A phenylalanine in a loop, flanked by helices bearing leucines, alanines, a lysine and an arginine, marks this site on peptidase M15A from Sphingobium lactosutens. The binder is a nanobody. Every complex described here is a computer prediction, and each effect on binding is read from the modelled interface rather than measured.

Target sequence, possibly a single domain: MTKLSSYFSLAEMTTTSTGLNNTPNNQQLAILTNTAQAMDAVRKLLGSSIRVNSGFRSAAVNRKVGGSPTSAHALGYAVDFVCPAFGDPMAICRAIVASGIKFDQLIMEKNRWVHISFDPRMRQQVLSWWGGAYKSGLVGK

Starting nanobody: DVQLQASGGGSVQAGGSLRLSCVASQNISSFLQLGWYRQVPGSQRERVALIIGDYKEYAGSVEGRFTISRDNAKNSIYLQMNNLKPEDSAVYYCRAITENDYWGQGTQVTVSS

Here is the predicted structure of the unmutated complex.
Amino acid sequence: MTKLSSYFSLAEMTTTSTGLNNTPNNQQLAILTNTAQAMDAVRKLLGSSIRVNSGFRSAAVNRKVGGSPTSAHALGYAVDFVCPAFGDPMAICRAIVASGIKFDQLIMEKNRWVHISFDPRMRQQVLSWWGGAYKSGLVGK
Amino acid sequence: DVQLQASGGGSVQAGGSLRLSCVASQNISSFLQLGWYRQVPGSQRERVALIIGDYKEYAGSVEGRFTISRDNAKNSIYLQMNNLKPEDSAVYYCRAITENDYWGQGTQVTVSS
């Protein structure tokens, strides 16, 4: 089992239900390793096991799941996850915002999962997908 | 290593109040998360309250009755428990998350009807 960080393995950061090859190249792996290390801070903050729904997506995987060609997942910067033992996605997002953890984008997705990315811009952008649209801030609970 | 010493438990009638204290062996101002959990025999520990910076969150069963607070000067966190119910009876544990995950030894709260 290849560990990318204290808490995250290559296998879980490349998980896919598509059946397609999801192997990062060397540059993508370096980015994904940094992303996994950044996720260690989120994991420590929440104090409970994180379930990664999606991390790195190869071009083929990204197309299959309907992802944008410019998706942060395709570069290895993004993670979709839940942490049921901590709370729902709204609670997770509120905790991350309160912690001061640096990120590019944090999205509360329909109160069903959290999307976080660590793109170099590091905008600290907080969004919600709620009611069929992206909205600024944490909306929908 | 951080050591946490919990205290303030005891026996009380339903409707009463207790204040739990937890003293850390180190400065707590930079800790990532501080919290209180409780456990009855045969069950998993459940989160009662947490504090991250200025953000506080409570379990639904205690919201409006319990208050978590911190005093960084005394390296202490507190749980004020008002309007106690028999179902609040448990061992209460404080938790501190830094680079590592630390737990206090627990303090027993017993609420009689």

Numbering is sequential along each chain, with no antibody scheme applied. At the start, the nanobody's Gln33, Arg47 and Arg95 hydrogen-bond to the backbone of target Leu45, Phe86 and Gly47, respectively. Its Arg47 and Leu50 rest against target Phe86, and its Ile52 against target Leu45, Ala95, Ala98 and Ser99. All edits are to the nanobody, and each trial is compared with the baseline, the best design so far.

## Trial 1: positions 97 and 99

What happens when Ile97 to Ser is combined with Glu99 to Phe, both in CDR3?

The design is predicted to bind worse. In the baseline, Ile97 grazes target Lys44, Leu45 and Gly47, and Glu99 brushes Lys44. The variant has no reliable pose. Losing either a nonpolar side chain or a negative charge could matter, but this trial cannot separate the two.

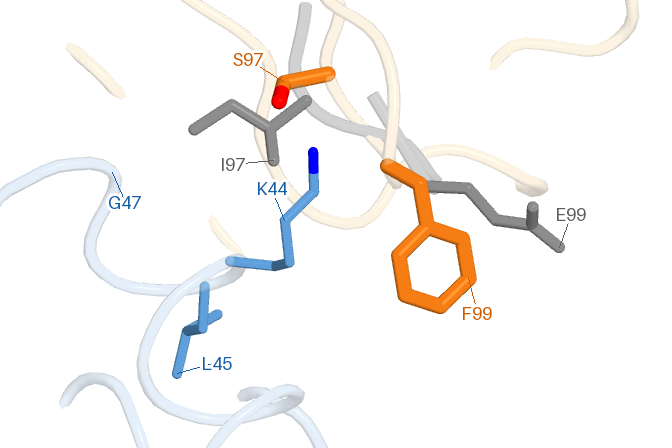
Ile97 to Ser and Glu99 to Phe near target Lys44, Leu45 and Gly47, with old side chains gray, new ones orange and target residues blue. In every panel, a dashed line is a polar contact in that particular model; the text follows the consensus of the predictions, so the two can differ.

## Trial 2: position 97

How does Ile97 to Gln fare alone?

Predicted affinity falls. Isoleucine's light contact with the target gives way to an uncertain placement of the nanobody. A flexible, polar amide may be a poor substitute for a branched hydrocarbon beside target Leu45.

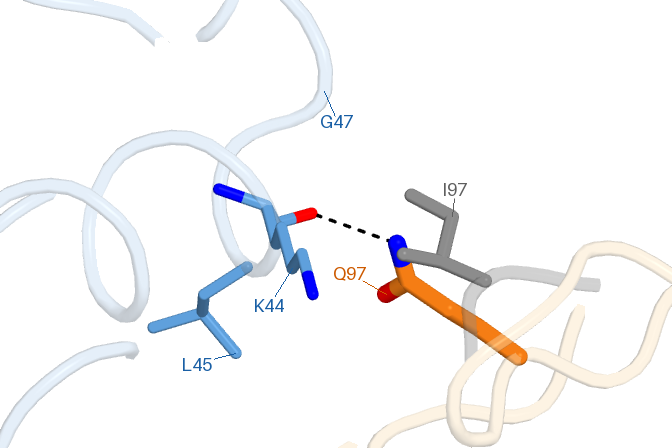
Ile97 to Gln beside target Lys44, Leu45 and Gly47.

## Trial 3: position 97

What does Ile97 to Glu do?

Predicted binding is reduced. An acid could in principle pair with target Lys44, which the isoleucine skims, but no dependable complex emerges to support that pairing.

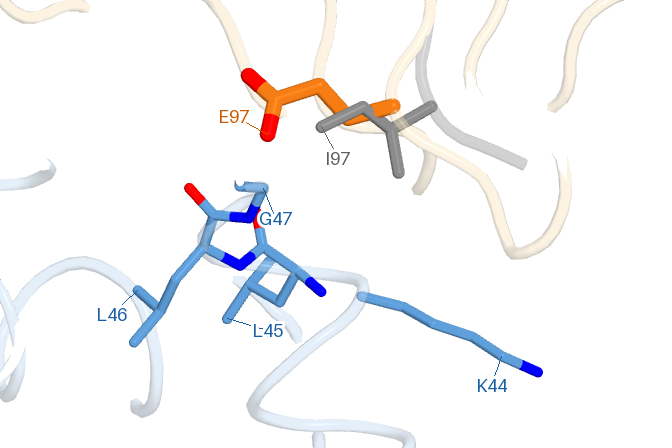
Ile97 to Glu, overlaid on the baseline pose, with target Lys44, Leu45, Leu46 and Gly47.

## Trial 4: position 55

What follows from Tyr55 to Phe, in CDR2?

The variant is predicted to bind better and becomes the baseline. Both rings lie against target Arg94 and Ala98, so the contacts alone do not explain the gain. The edit removes only a hydroxyl, and a less polar ring may better suit the alanine and the hydrocarbon stretch of the arginine.

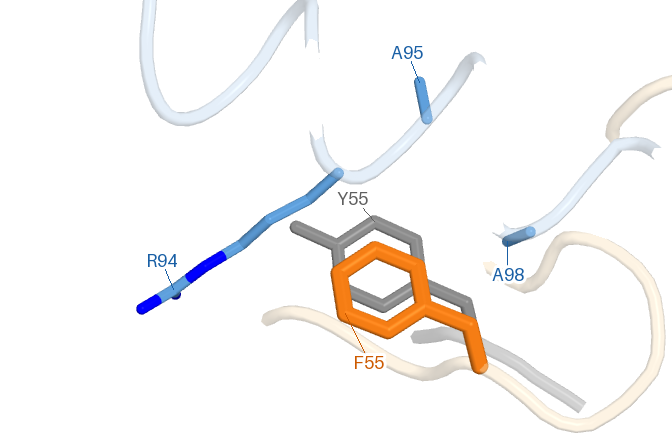
Tyr55 to Phe beside target Arg94, Ala95 and Ala98.

## Trial 5: positions 97 and 101

How do Ile97 to Val and Asp101 to Gly work together in CDR3?

They come out far behind in the prediction. Ile97 has only glancing contacts, and Asp101 just reaches target Gly47, yet the variant cannot be placed with confidence. Valine trims a carbon while glycine removes a charge and frees the backbone, so either could disturb the loop.

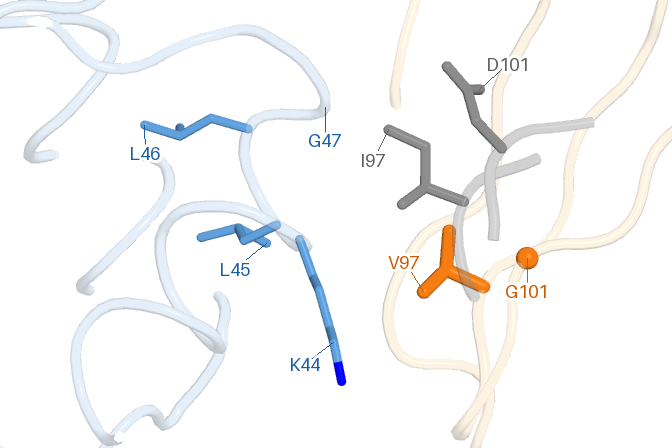
Ile97 to Val and Asp101 to Gly near target Lys44, Leu45, Leu46 and Gly47.

## Trial 6: positions 32 and 55

What comes of pairing Leu32 to Asp, in CDR1, with Phe55 to Pro?

Predicted affinity falls sharply. In the baseline, Leu32 sits against target Lys44 and Leu45, and Phe55 covers Arg94 and Ala98. The variant's pose is unresolved. Aspartate brings charge to a nonpolar contact, and proline removes the aromatic ring and constrains the backbone; their shares of the loss are unknown.

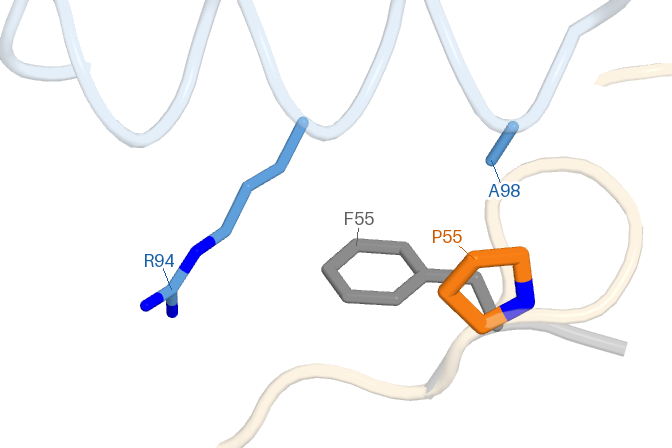
Phe55 to Pro, overlaid on the baseline pose, with target Arg94 and Ala98.

## Trial 7: position 99

What is the effect of Glu99 to Arg?

The design is predicted to bind far worse. In the current baseline, Glu99 forms a salt bridge with target Lys44, whereas the arginine variant finds no convincing pose. Reversing the charge probably turns attraction into repulsion.

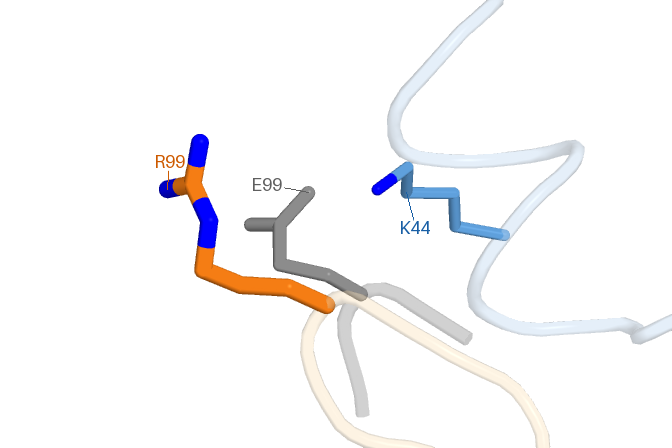
Glu99 to Arg beside target Lys44.

## Trial 8: position 33

How does Gln33 to Asn, in CDR1, compare?

Predicted binding is greatly reduced. Glutamine hydrogen-bonds to the backbone of target Leu45, and with asparagine the complex becomes uncertain. The amide remains but sits one carbon closer to its own backbone, perhaps too far from a partner that can move very little.

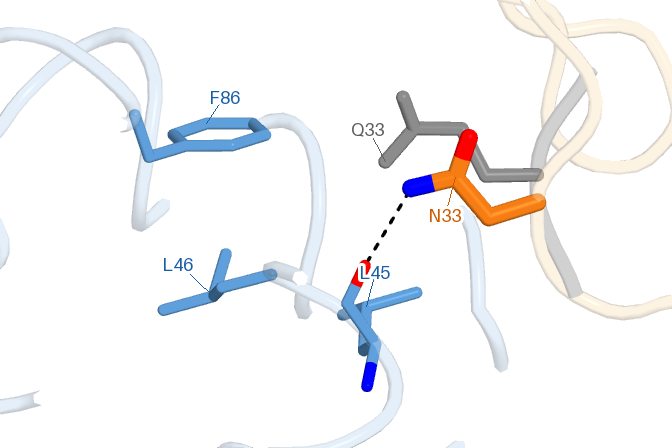
Gln33 to Asn near target Leu45, Leu46 and Phe86.

## Trial 9: position 55

Where does Phe55 to Ala leave the design?

It ends up far behind in the prediction. The ring that covers target Arg94 and Ala98 shrinks to a methyl group, and no trustworthy pose results. This suggests that the position needs a broad nonpolar face against the helix.

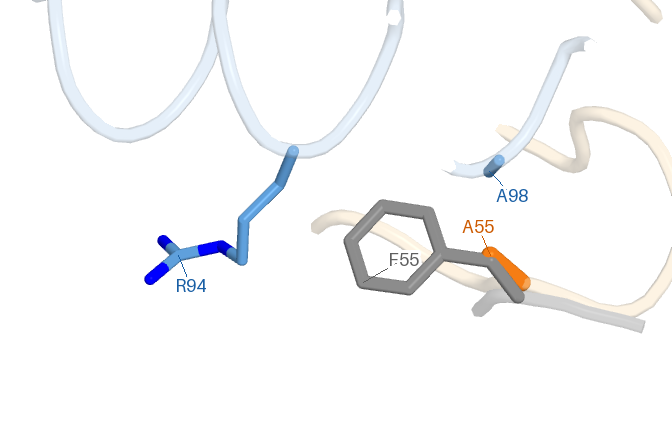
Phe55 to Ala beside target Arg94 and Ala98.

## Trial 10: position 52

What happens with Ile52 to Tyr, in CDR2?

Predicted affinity drops steeply. Isoleucine nestles among target Leu45, Ala95, Ala98 and Ser99, while the tyrosine variant lacks a credible placement. A large ring tipped with a hydroxyl probably crowds this mostly nonpolar hollow.

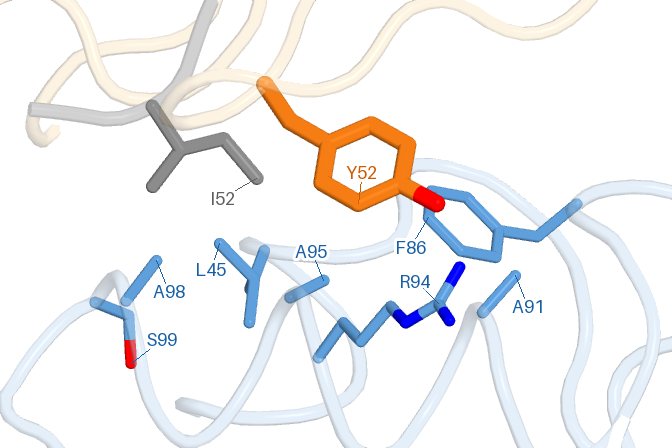
Ile52 to Tyr among target Leu45, Phe86, Ala95, Ala98 and Ser99.

## Trial 11: positions 98 and 99

What do Thr98 to Ser and Glu99 to Asp do together in CDR3?

Predicted binding is improved, and both edits join Phe55 in the baseline. Neither threonine nor serine at 98 keeps steady contact with the target, and aspartate preserves the salt bridge to target Lys44. The contacts therefore leave the gain unexplained, and neither edit can be credited alone.

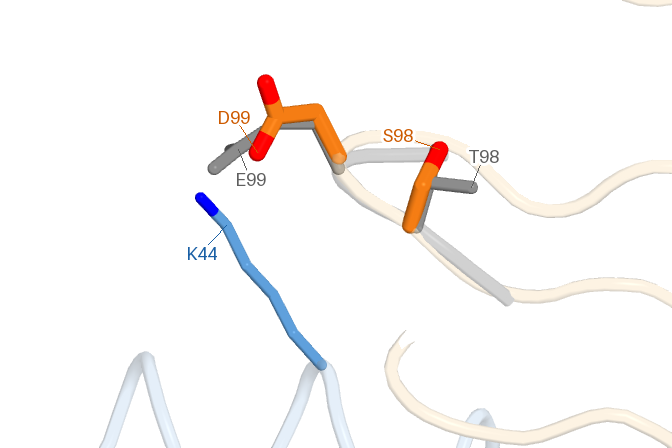
Thr98 to Ser and Glu99 to Asp near target Lys44.

## Trial 12: position 97

How does the design respond to Ile97 to Thr?

It is predicted to bind much worse. Isoleucine still only skims target Lys44, Leu45 and Gly47, but with threonine the pose is in doubt. Threonine branches at the same carbon, so branching alone appears insufficient.

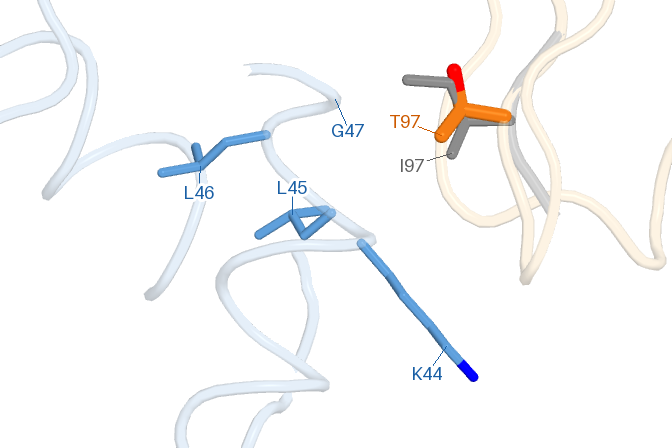
Ile97 to Thr, overlaid on the baseline pose, with target Lys44, Leu45, Leu46 and Gly47.

## Trial 13: position 97

What about Ile97 to Val by itself?

Predicted affinity falls a long way. Valine keeps the same faint contacts with target Lys44, Leu45 and Gly47, so these do not account for the loss. Since polar and nonpolar replacements both lose ground, isoleucine's exact shape may matter, perhaps in supporting CDR3.

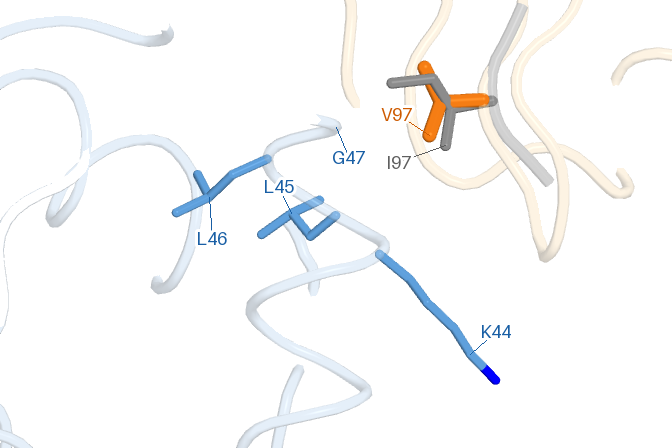
Ile97 to Val beside target Lys44, Leu45, Leu46 and Gly47.

## Trial 14: position 32

What results from Leu32 to Arg?

The variant comes out far behind in the prediction. Leucine lies against target Lys44 and Leu45, whereas arginine yields no reliable complex. A long, charged side chain probably suits this nonpolar contact poorly, especially beside a lysine of like charge.

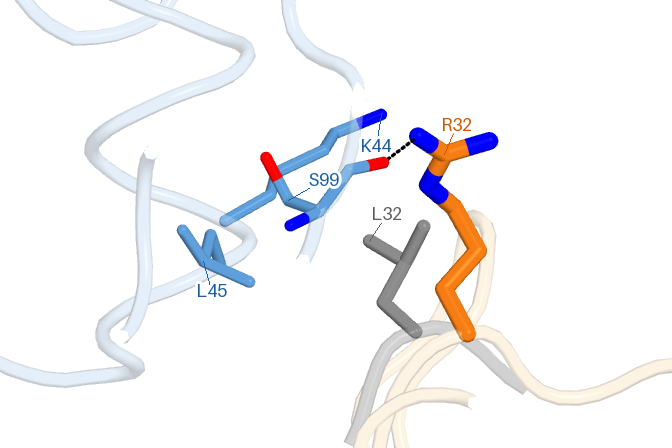
Leu32 to Arg near target Lys44, Leu45 and Ser99.

## Trial 15: position 33

How does Gln33 to Asn fare now that the baseline carries Ser98 and Asp99?

Predicted binding is again greatly reduced. Glutamine's hydrogen bond to the backbone of target Leu45 once more gives way to an unsettled pose. The same result in both backgrounds strengthens the inference that reach matters here.

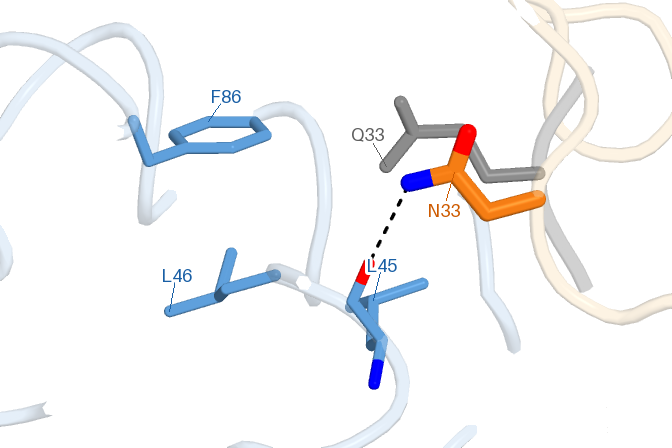
Gln33 to Asn with target Leu45, Leu46 and Phe86.

## Trial 16: position 101

What does Asp101 to Tyr bring?

Predicted affinity is much lower. Aspartate makes only marginal contact with target Gly47, yet the tyrosine variant has no clear pose. So small a contact explains little; the acid may instead help shape CDR3 or complement positive charge nearby on the target.

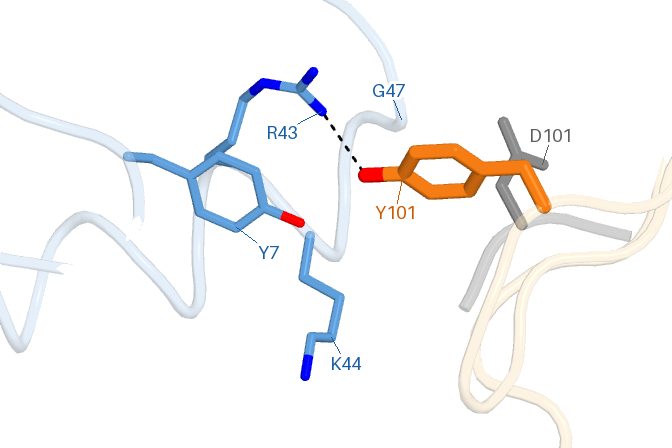
Asp101 to Tyr near target Tyr7, Arg43, Lys44 and Gly47.

## Trial 17: position 32

How does Leu32 to Gln turn out?

The design is predicted to bind far worse. Leucine's fit against target Lys44 and Leu45 is replaced by an uncertain arrangement. Glutamine is neutral, so charge cannot be the whole story at this position, and lost nonpolar packing is the likelier common cause.

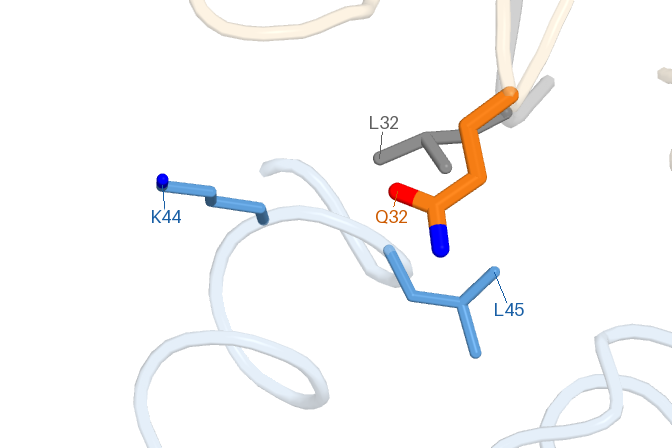
Leu32 to Gln beside target Lys44 and Leu45.

## Trial 18: position 57

What is the effect of Glu57 to Leu, in CDR2?

Predicted affinity rises sharply, and the edit is kept. Glutamate's salt bridge with target Arg94 is exchanged for leucine's packing against target Phe86 and Ala91. The nanobody's Ile52 now also reaches Phe86, and its Phe55 gains target Ala95 while leaving Ala98. Burying this nonpolar patch is probably worth more than an ion pair, which must compete with water.

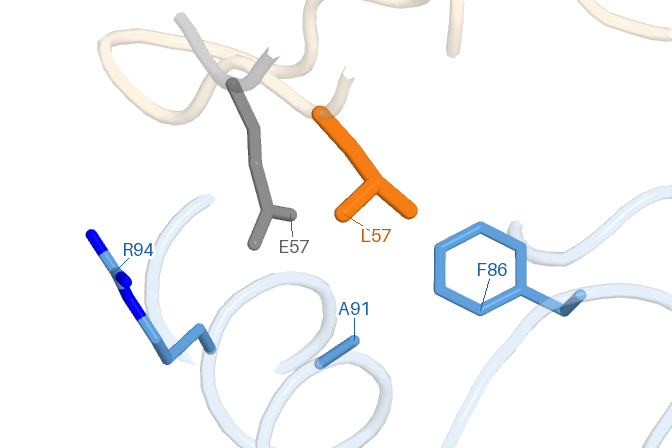
Glu57 to Leu beside target Phe86, Ala91 and Arg94.

## What the target wants

The best design overall carries Tyr55 to Phe, Glu57 to Leu, Thr98 to Ser and Glu99 to Asp. It has a confidently modelled interface and is predicted to bind far better than the starting nanobody.

Final sequence: DVQLQASGGGSVQAGGSLRLSCVASQNISSFLQLGWYRQVPGSQRERVALIIGDFKLYAGSVEGRFTISRDNAKNSIYLQMNNLKPEDSAVYYCRAISDNDYWGQGTQVTVSS

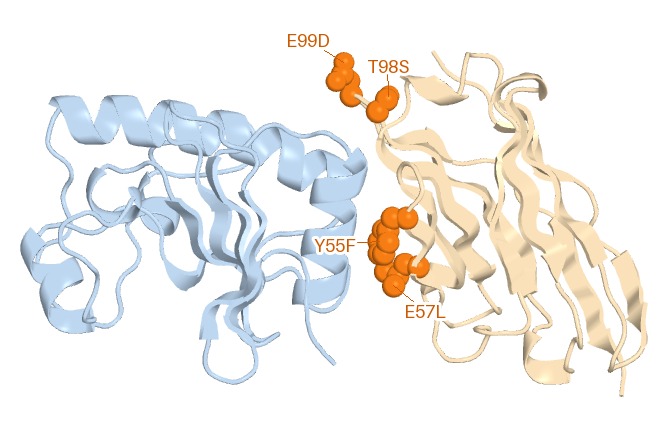
The whole final complex, with the target pale blue, the nanobody pale orange and side chains that differ from the start as orange spheres.

The predictions favor a closely fitted nonpolar surface on the nanobody. Leu50, Ile52 and Leu57 gather around target Phe86, with Ile52 also spanning target Leu45, Ala95, Ala98 and Ser99. Phe55 lays its ring against target Ala91, Arg94 and Ala95, and Leu32 covers target Lys44 and Leu45.

Among polar groups, they favor glutamine's reach at nanobody position 33 and an acid at 99 facing target Lys44. The nanobody's Arg47 and Arg95 keep their hydrogen bonds to the target backbone, although neither they nor Leu50 are tested by an edit. Ile97 and Asp101 appear worth keeping despite their slight contacts.

The predictions argue against polar or charged side chains at nanobody position 32, a shorter amide at 33, tyrosine's bulk at 52, a small residue at 55 and positive charge at 99. At 57, they favor nonpolar packing even at the cost of a salt bridge.